Notes on a minibinder for ORF41

The starting design was a 79-residue minibinder that laid two helices against a mostly helical surface of its target, ORF41. All structures and outcomes here were computed, not measured, with the effect of each change inferred from a prediction of the complex.

Target sequence, possibly a single domain of the protein: MEFPGADKVIVLDTAVGGGKMKHLALRKPMPGDLRGLKLLDVIQMDAGAVANLVPRIALNGFTAQHFYQLEPADLLEVMTEVATFFTKEQLPTQ

Starting binder sequence: SPFVSDGDVREAARDLREATRDFREAKRALHREVIKVELAEEISEELLDKFFDALPETIKAAHEFLAAYRRLRALEEAQ

Predicted complex (target, then binder):
Amino acid sequence: MEFPGADKVIVLDTAVGGGKMKHLALRKPMPGDLRGLKLLDVIQMDAGAVANLVPRIALNGFTAQHFYQLEPADLLEVMTEVATFFTKEQLPTQ
Amino acid sequence: SPFVSDGDVREAARDLREATRDFREAKRALHREVIKVELAEEISEELLDKFFDALPETIKAAHEFLAAYRRLRALEEAQ
């Protein structure tokens, strides 16, 4: 499966959306994507905050409804991968 | 599965318990740094460094937890 423009592609252990959605393709969040959200809640893996952010940066039609269907391991993986956008590892290093 | 023993499952379960503890501890440490940032009148370089040190540790612990969880489930399904 190819997702042009994606910075991360997550393959779910258990598909959502009635079995049609096996992937979550994400681009890097921009400042406007964080409008109305607390960045520190996203970083601390708050499910509500991540549920609001993910649809804004998903490239493959992944919605909040899909998010709330995630099995626990997939939920944690999605939240963890979203948090990685906000580490210093996203900054240039030598 | 002919080669998955009860001992293999017990070892994986122990590893998952350790990873769970490590993840909870890392999240708690991150939460403490978030609280310090939220309460600070002035955000120093030292405060930012401690916050940004805690986040990668939480991410690492989450990945280790996920790997341990998935390994245990795979072994249980093979048995």

On the binder's first helix, F23 rested on target L76, H31 hydrogen-bonded to target Q44, and V34 and E38 lay against target L40. The second helix made most of the interface. Binder F51, L55, I59, A62, H63, F65, L66 and Y69 ran along the target from L40 and I43, past T87, T84 and T80, to L76 and A73. At one end, binder F52 lay against target K88 and binder D49 formed a salt bridge with it. At the other, binder R70 paired with target D13, D74 and E77.

Each variant was built from and compared with the reference, meaning the best design up to that point. Changed positions always belong to the binder.

Variant 1. Summary for V to L at position 34: a predicted setback. This first-helix valine had packed against target L40 and Q44, and leucine reached the same residues. Binder K27 also gained a hydrogen bond to the backbone of target Q44. The contacts did not explain the decline, though the longer side chain may have fitted the space less comfortably. Valine was kept.

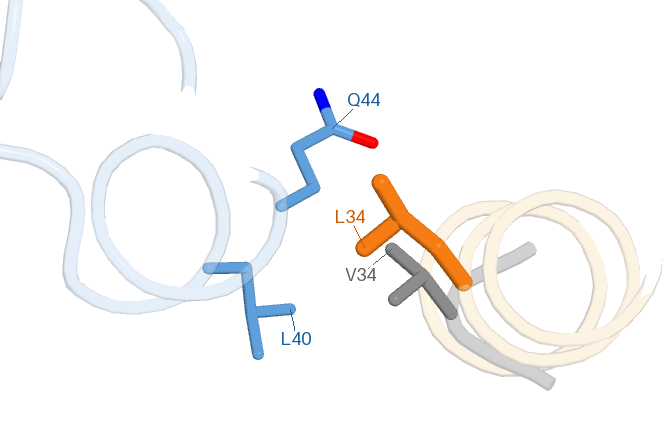
V to L at position 34 beside target L40 and Q44, with the old side chain in gray, the new one in orange and target residues in blue. Dashes in these pictures mark polar contacts in a single prediction; the text counts only contacts that most of the models share.

Variant 2. Put simply, D to H at position 49 with T to S at position 58 was predicted to make the binder hold the target less tightly. Both positions were on the second helix. D49 had formed a salt bridge with target K88, and T58 had only grazed target M45. Neither replacement kept a steady contact. Histidine has no negative charge to offer a lysine, so the lost bridge was the likelier cause, although this pair could not establish that. Both changes were dropped.

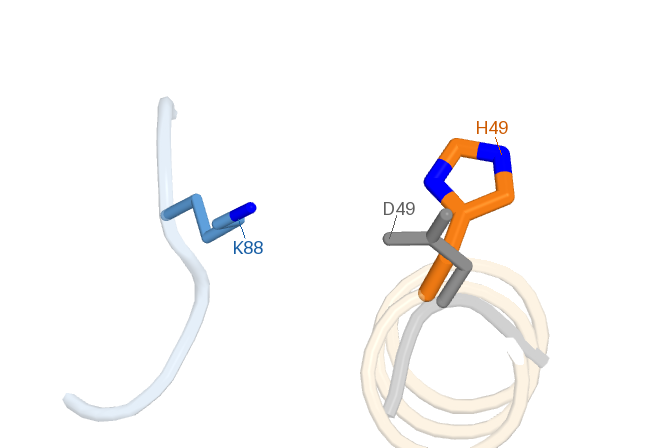
D to H at position 49, shown with target K88.

Variant 3. D to Q at position 49, made alone, was computed to be unfavorable for binding. The salt bridge with target K88 dwindled to a glancing contact. Glutamine is polar and can accept a hydrogen bond, but it is neutral, which suggested that the charge of aspartate mattered here. D49 stayed.

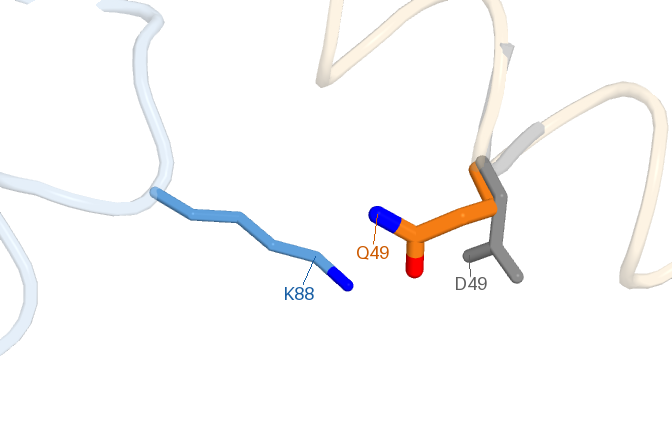
D to Q at position 49, shown with target K88.

Variant 4. Entry for H to Y at position 31 with D to Q at position 49: predicted binding deteriorated sharply against the reference. On the first helix, tyrosine packed against target Q44 where histidine had hydrogen-bonded to it. Q49 this time made a hydrogen bond to target K88 in place of the salt bridge, and binder V37 came into contact with target L40. Since Q49 alone had cost less, the tyrosine probably added to the damage, perhaps because its larger ring could not reproduce the histidine's bonding geometry. Neither change was kept.

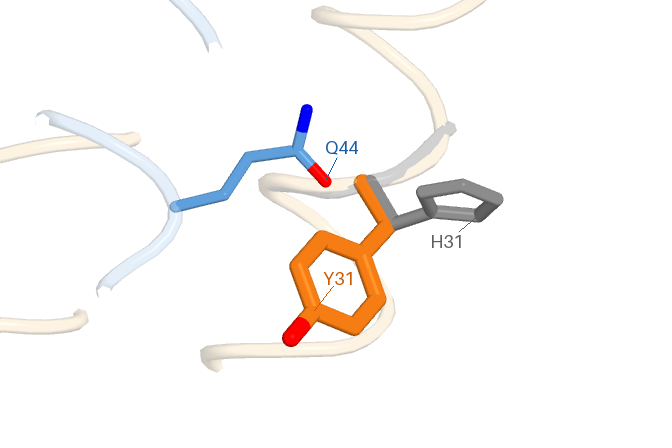
H to Y at position 31, shown with target Q44.

Variant 5. With L to V at position 30 and A to Q at position 62, binding was expected to fall far below the reference. L30, on the first helix, had only brushed target I43, while A62, on the second, had sat against target T80. The variant could not be placed reliably on the target, so there were no new contacts to read. A long glutamine in a space that had held a methyl group might have pushed the surfaces apart, but the valine could not be ruled out. The pair was discarded.

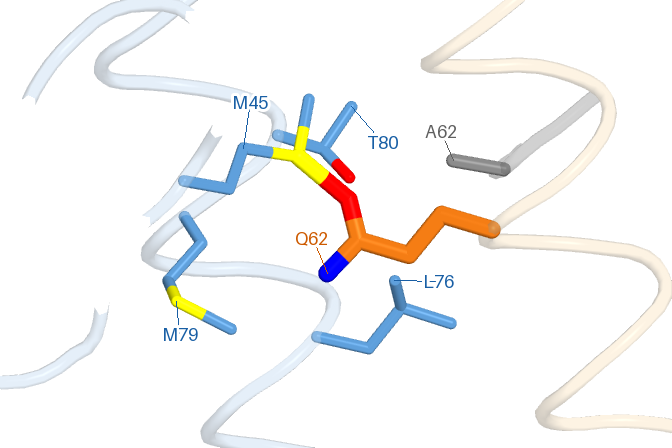
A to Q at position 62, shown with target M45, L76, M79 and T80.

Variant 6. Summary for L to Q at position 55: a step backward in predicted binding. From the second helix, leucine had packed against target I43, F86 and T87. Glutamine kept I43 and T87 but no longer reached F86. A polar amide in this largely hydrophobic patch would give up water without an obvious bonding partner in return, a plausible reason for the loss. Leucine remained.

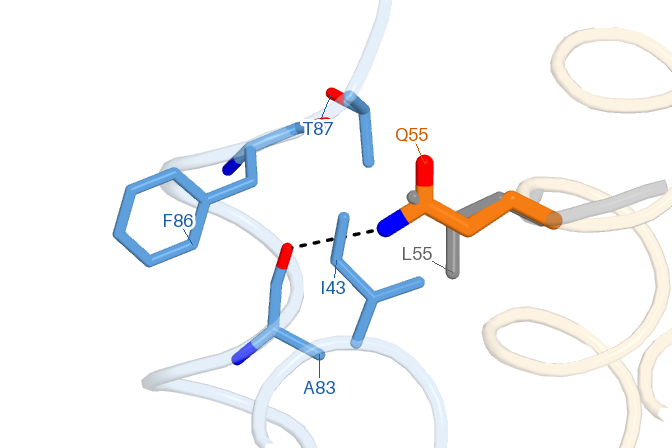
L to Q at position 55, shown with target I43, A83, F86 and T87.

Variant 7. In short, V to I at position 34 with F to M at position 52 loosened the modelled hold on the target. Isoleucine met target L40 and Q44 just as valine had. On the second helix, methionine kept the phenylalanine's contact with target K88 and added T87. No contact was lost, so the contacts offered no explanation. Extra bulk at 34, as suspected in variant 1, or the loss of a flat ring against the lysine's aliphatic stem could have been responsible. The reference stood.

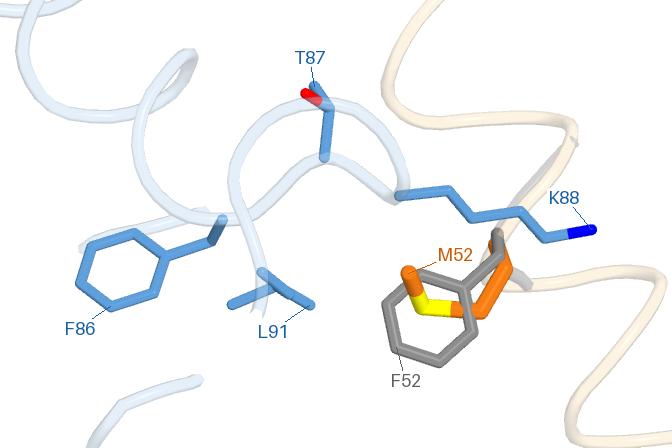
F to M at position 52, shown with target F86, T87, K88 and L91.

Variant 8. A to H at position 62 with H to N at position 63 was strongly unfavorable in the prediction. Both original residues had packed against target T80, and H63 had also hydrogen-bonded to target E81. No dependable bound arrangement emerged for the variant. As in variant 5, a much larger residue at 62 coincided with this result, which pointed to crowding near T80, though again a second change was present. Neither was carried forward.

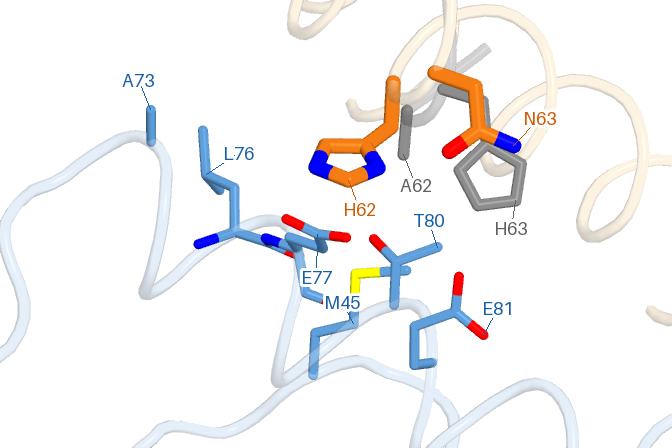
A to H at position 62 and H to N at position 63, shown with target residues including L76, E77, T80 and E81.

Variant 9. Entry for H to L at position 31 with D to T at position 49: computed binding weakened relative to the reference. Leucine lay against target Q44, but its side chain could not hydrogen-bond as histidine had. Threonine, short and neutral, made no steady contact in place of the bridge to target K88. Each change removed a polar interaction, and their costs could not be separated. H31 and D49 were retained.

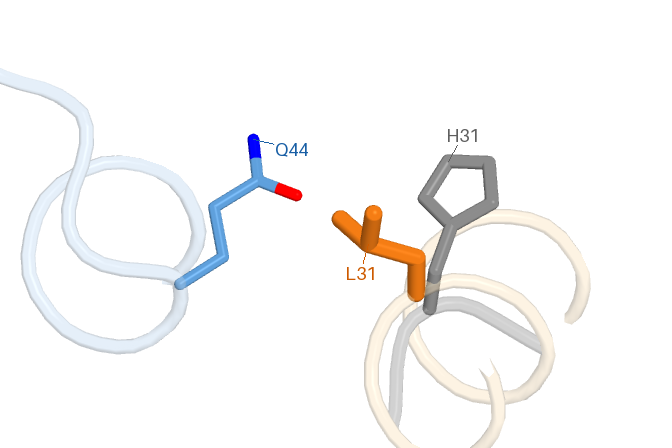
H to L at position 31, shown with target Q44.

Variant 10. Once H was changed to F at position 63, binding was expected to increase over the reference. Histidine had packed on target T80 and hydrogen-bonded to E81. Phenylalanine gave up that bond but lay across T80, E81 and T84. The threonine methyl groups and the glutamate's carbon stem offer a nonpolar surface, and covering it was apparently worth more than a hydrogen bond that water could also supply. This variant became the reference.

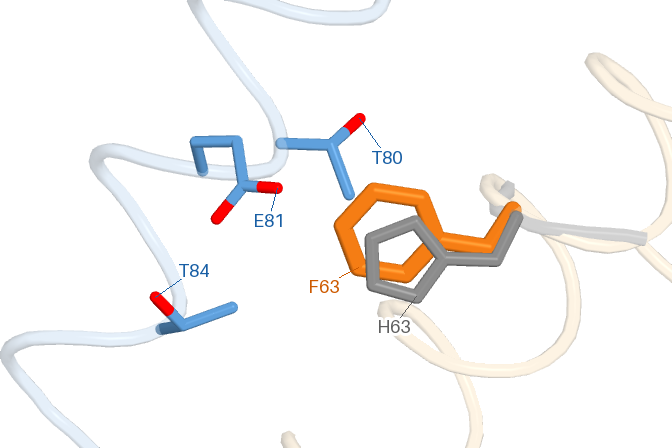
H to F at position 63, shown with target T80, E81 and T84.

Variant 11. Summary for Y to M at position 69: essentially neutral for predicted binding. Toward the far end of the second helix, tyrosine had packed against target A73. Methionine touched both A73 and L76, and binder A62 picked up target M45. The added contacts brought no clear benefit, and the position seemed to accept either a ring or a flexible nonpolar chain. The reference kept its tyrosine.

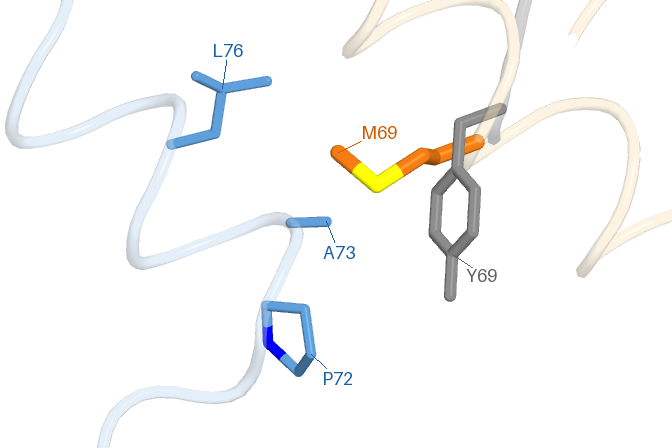
Y to M at position 69, shown with target P72, A73 and L76.

Variant 12. Put simply, V to M at position 37 with F to I at position 52 was predicted to weaken the binder's grip. V37, on the first helix, had made no steady contact, and methionine reached target L40. In the current reference, F52 spanned target T87, K88 and L91, whereas isoleucine touched only K88. The smaller, branched side chain may have uncovered more than M37 made up for, although neither change was tested alone. Both were set aside.

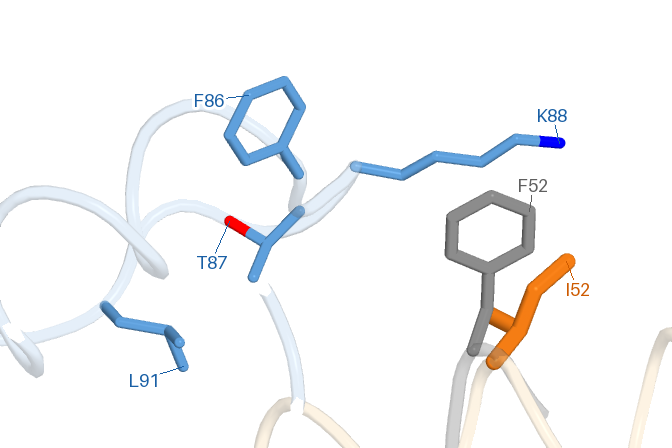
F to I at position 52, shown with target F86, T87, K88 and L91.

Variant 13. P to D at position 56 with A to S at position 62 was favorable for modelled binding. Serine kept the alanine's packing against target T80 and added a hydrogen bond to it, with little extra bulk. P56 had made no steady contact, and aspartate only skimmed target T87, but replacing a proline may have steadied the second helix. Binder L55 lost its contact with target F86. Either change could have produced the gain, and both went into the new reference.

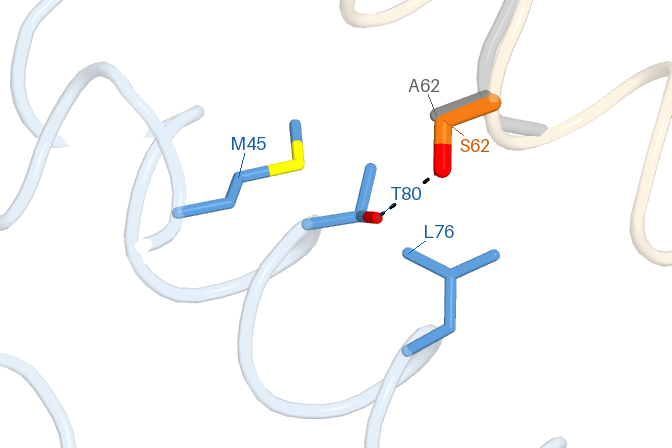
A to S at position 62, shown with target M45, L76 and T80.

Variant 14. Entry for D to V at position 49 with L to F at position 66: predicted binding dropped steeply. Valine made no steady contact, so the salt bridge to target K88 was gone. On the second helix, L66 had nestled against target A73, L76 and E77, and phenylalanine kept only L76 and E77. Binder F23 gained a contact with target M45. With both ends of the interface altered, this variant alone could not assign the loss. It was not adopted.

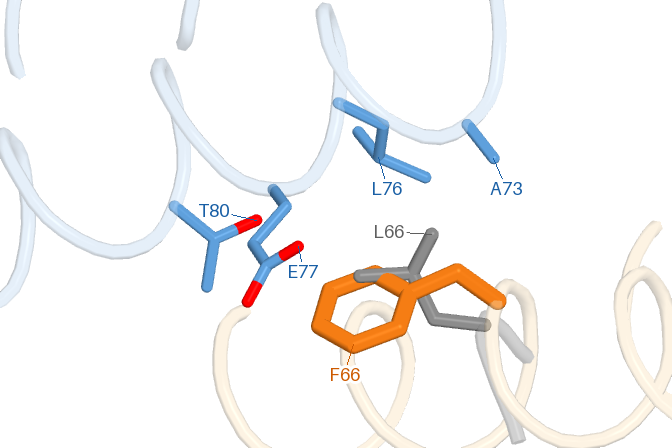
L to F at position 66, accompanying D to V at position 49, shown with target A73, L76, E77 and T80.

Variant 15. With L to F at position 66 as the only change, binding was expected to decrease greatly. The ring again met target L76 and E77 and missed A73. This change was thus enough for a large loss even with D49 in place. Both side chains are hydrophobic, so shape was the likely problem: a rigid ring may not have settled where the branched leucine did. L66 was kept.

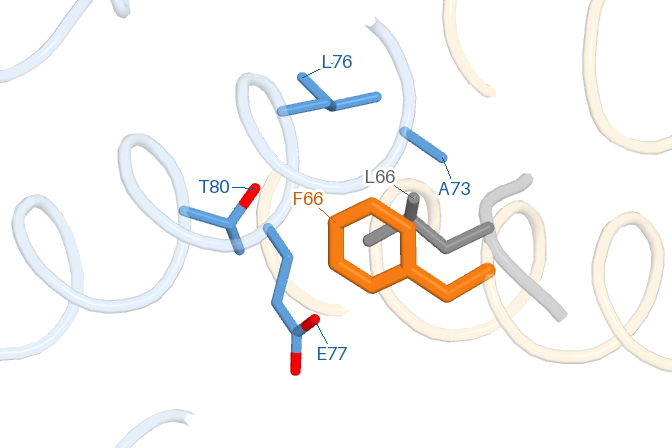
L to F at position 66 on its own, shown with target A73, L76, E77 and T80.

Variant 16. Summary for D to Y at position 49 with R to M at position 70: a major predicted setback. D49 had paired with target K88, and R70, at the other end of the second helix, with the acidic cluster of target D13, D74 and E77. With both charges removed, the prediction found no trustworthy placement for the binder. Other replacements at 49 had left it in place, which cast suspicion on the loss of arginine, though that change was not isolated. The reference was unchanged.

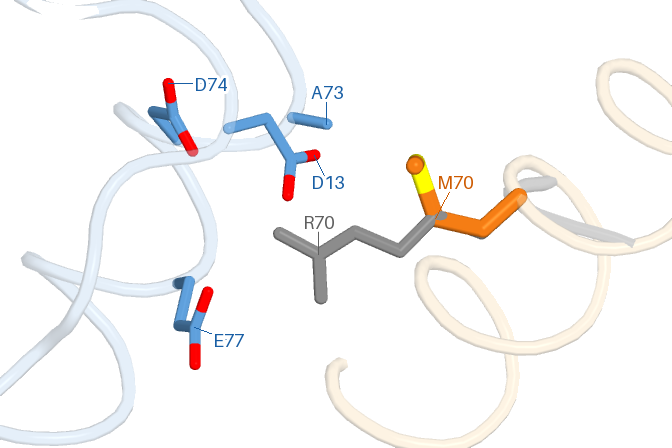
R to M at position 70, with the variant laid onto the earlier design's pose beside target D13, A73, D74 and E77.

Variant 17. In plain terms, F to L at position 65 left the binder predicted to stick about as well as before. This second-helix position packed against target L76 with either residue. Nearby, binder F23 shifted from target L76 to M45, binder L66 lost target L76, and binder R70 lost its bridge to target D74, while binder R73 gained one to target D13. These exchanges may have roughly cancelled. Phenylalanine stayed in the reference.

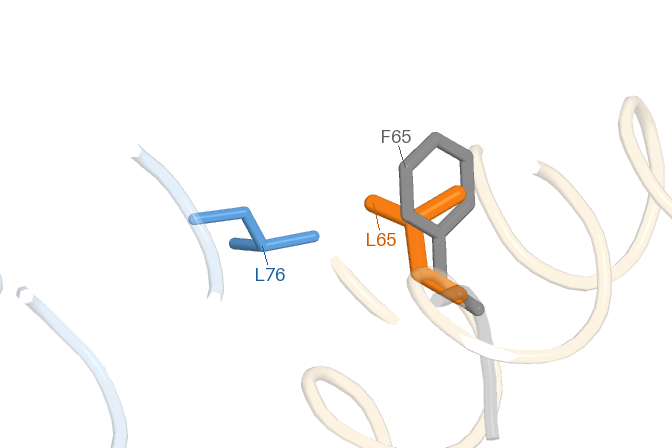
F to L at position 65, shown with target L76.

Variant 18. F to R at position 63 with L to E at position 66 was computed to be unfavorable. Arginine formed a salt bridge with target E81 but gave up the ring's packing across T80, E81 and T84. Glutamate still lay against target L76 and E77, but it lost A73 and brought a negative charge close to that of E77. Binder R70 gained target A73, and binder F23 gained target M45. Lost nonpolar cover and charge repulsion could both have contributed. Neither change was retained.

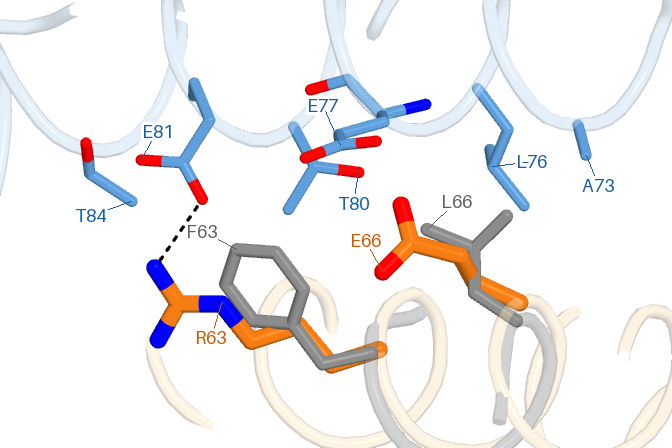
F to R at position 63 and L to E at position 66, shown with target A73, L76, E77, T80, E81 and T84.

Variant 19. Entry for L to P at position 55 with I to V at position 59: modelled binding deteriorated badly. Proline kept target I43 but lost T87, and valine touched target T80 and T84 where isoleucine had covered A83 and T84. The effects spread, as binder H31 lost its hydrogen bond to target Q44, binder E38 left target L40, and binder F51 left target I43. Binder L30 reached target I43, binder D53 bridged to target K88, and binder D49 gained a backbone hydrogen bond with that lysine. Proline lacks the backbone NH that a helix relies on and may have distorted the second helix, though the smaller valine could have shared the blame. Both changes were dropped.

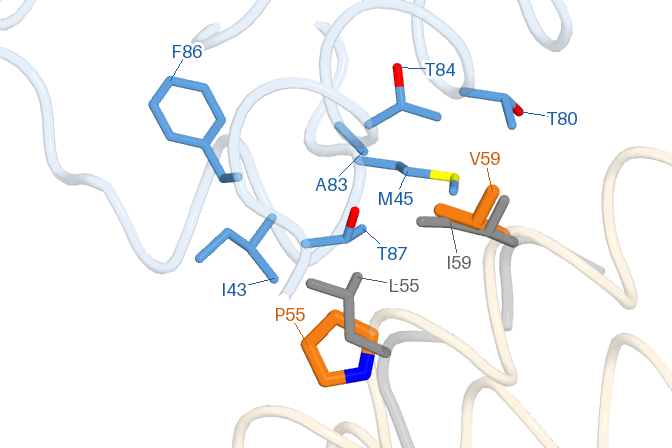
L to P at position 55 and I to V at position 59, shown with target residues including I43, T80, A83, T84 and T87.

The best design overall was variant 13, which carried H to F at position 63, P to D at position 56 and A to S at position 62. It was predicted to bind far better than the starting design, and its interface was modelled with confidence.

Final binder sequence: SPFVSDGDVREAARDLREATRDFREAKRALHREVIKVELAEEISEELLDKFFDALDETIKASFEFLAAYRRLRALEEAQ

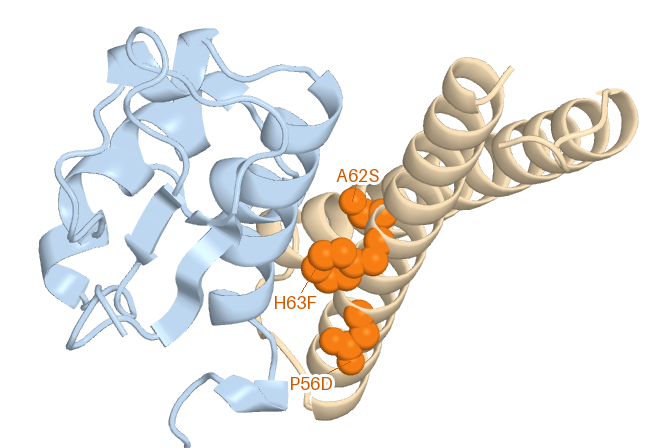
The whole final complex, with the target in pale blue, the binder in pale orange and the side chains that differ from the start as orange spheres.

Taken together, the predictions favored a closely fitted, mostly nonpolar second helix with a complementary charge at each end. Along that helix they favored leucine at 55 against target I43 and T87, phenylalanine at 63 across target T80, E81 and T84, and leucine at 66 against target A73, L76 and E77. Binder F51, F52 and I59 completed the packing, though none was changed alone. Position 62 appeared to need a small residue facing target T80, and the best design paired serine there with aspartate in place of proline at 56. Positions 65 and 69 each tolerated another nonpolar side chain.

At the ends, the predictions favored aspartate at 49 for target K88 and, on less direct evidence, arginine at 70 for target D13, D74 and E77. On the first helix they favored a compact valine at 34 beside target L40 and a histidine at 31 able to hydrogen-bond to target Q44. Single changes argued against phenylalanine at 66, glutamine at 55 or 49, and leucine at 34. Paired changes suggested also avoiding bulk at 62, proline at 55, a negative charge beside target E77, and loss of the ring at 52 or 63.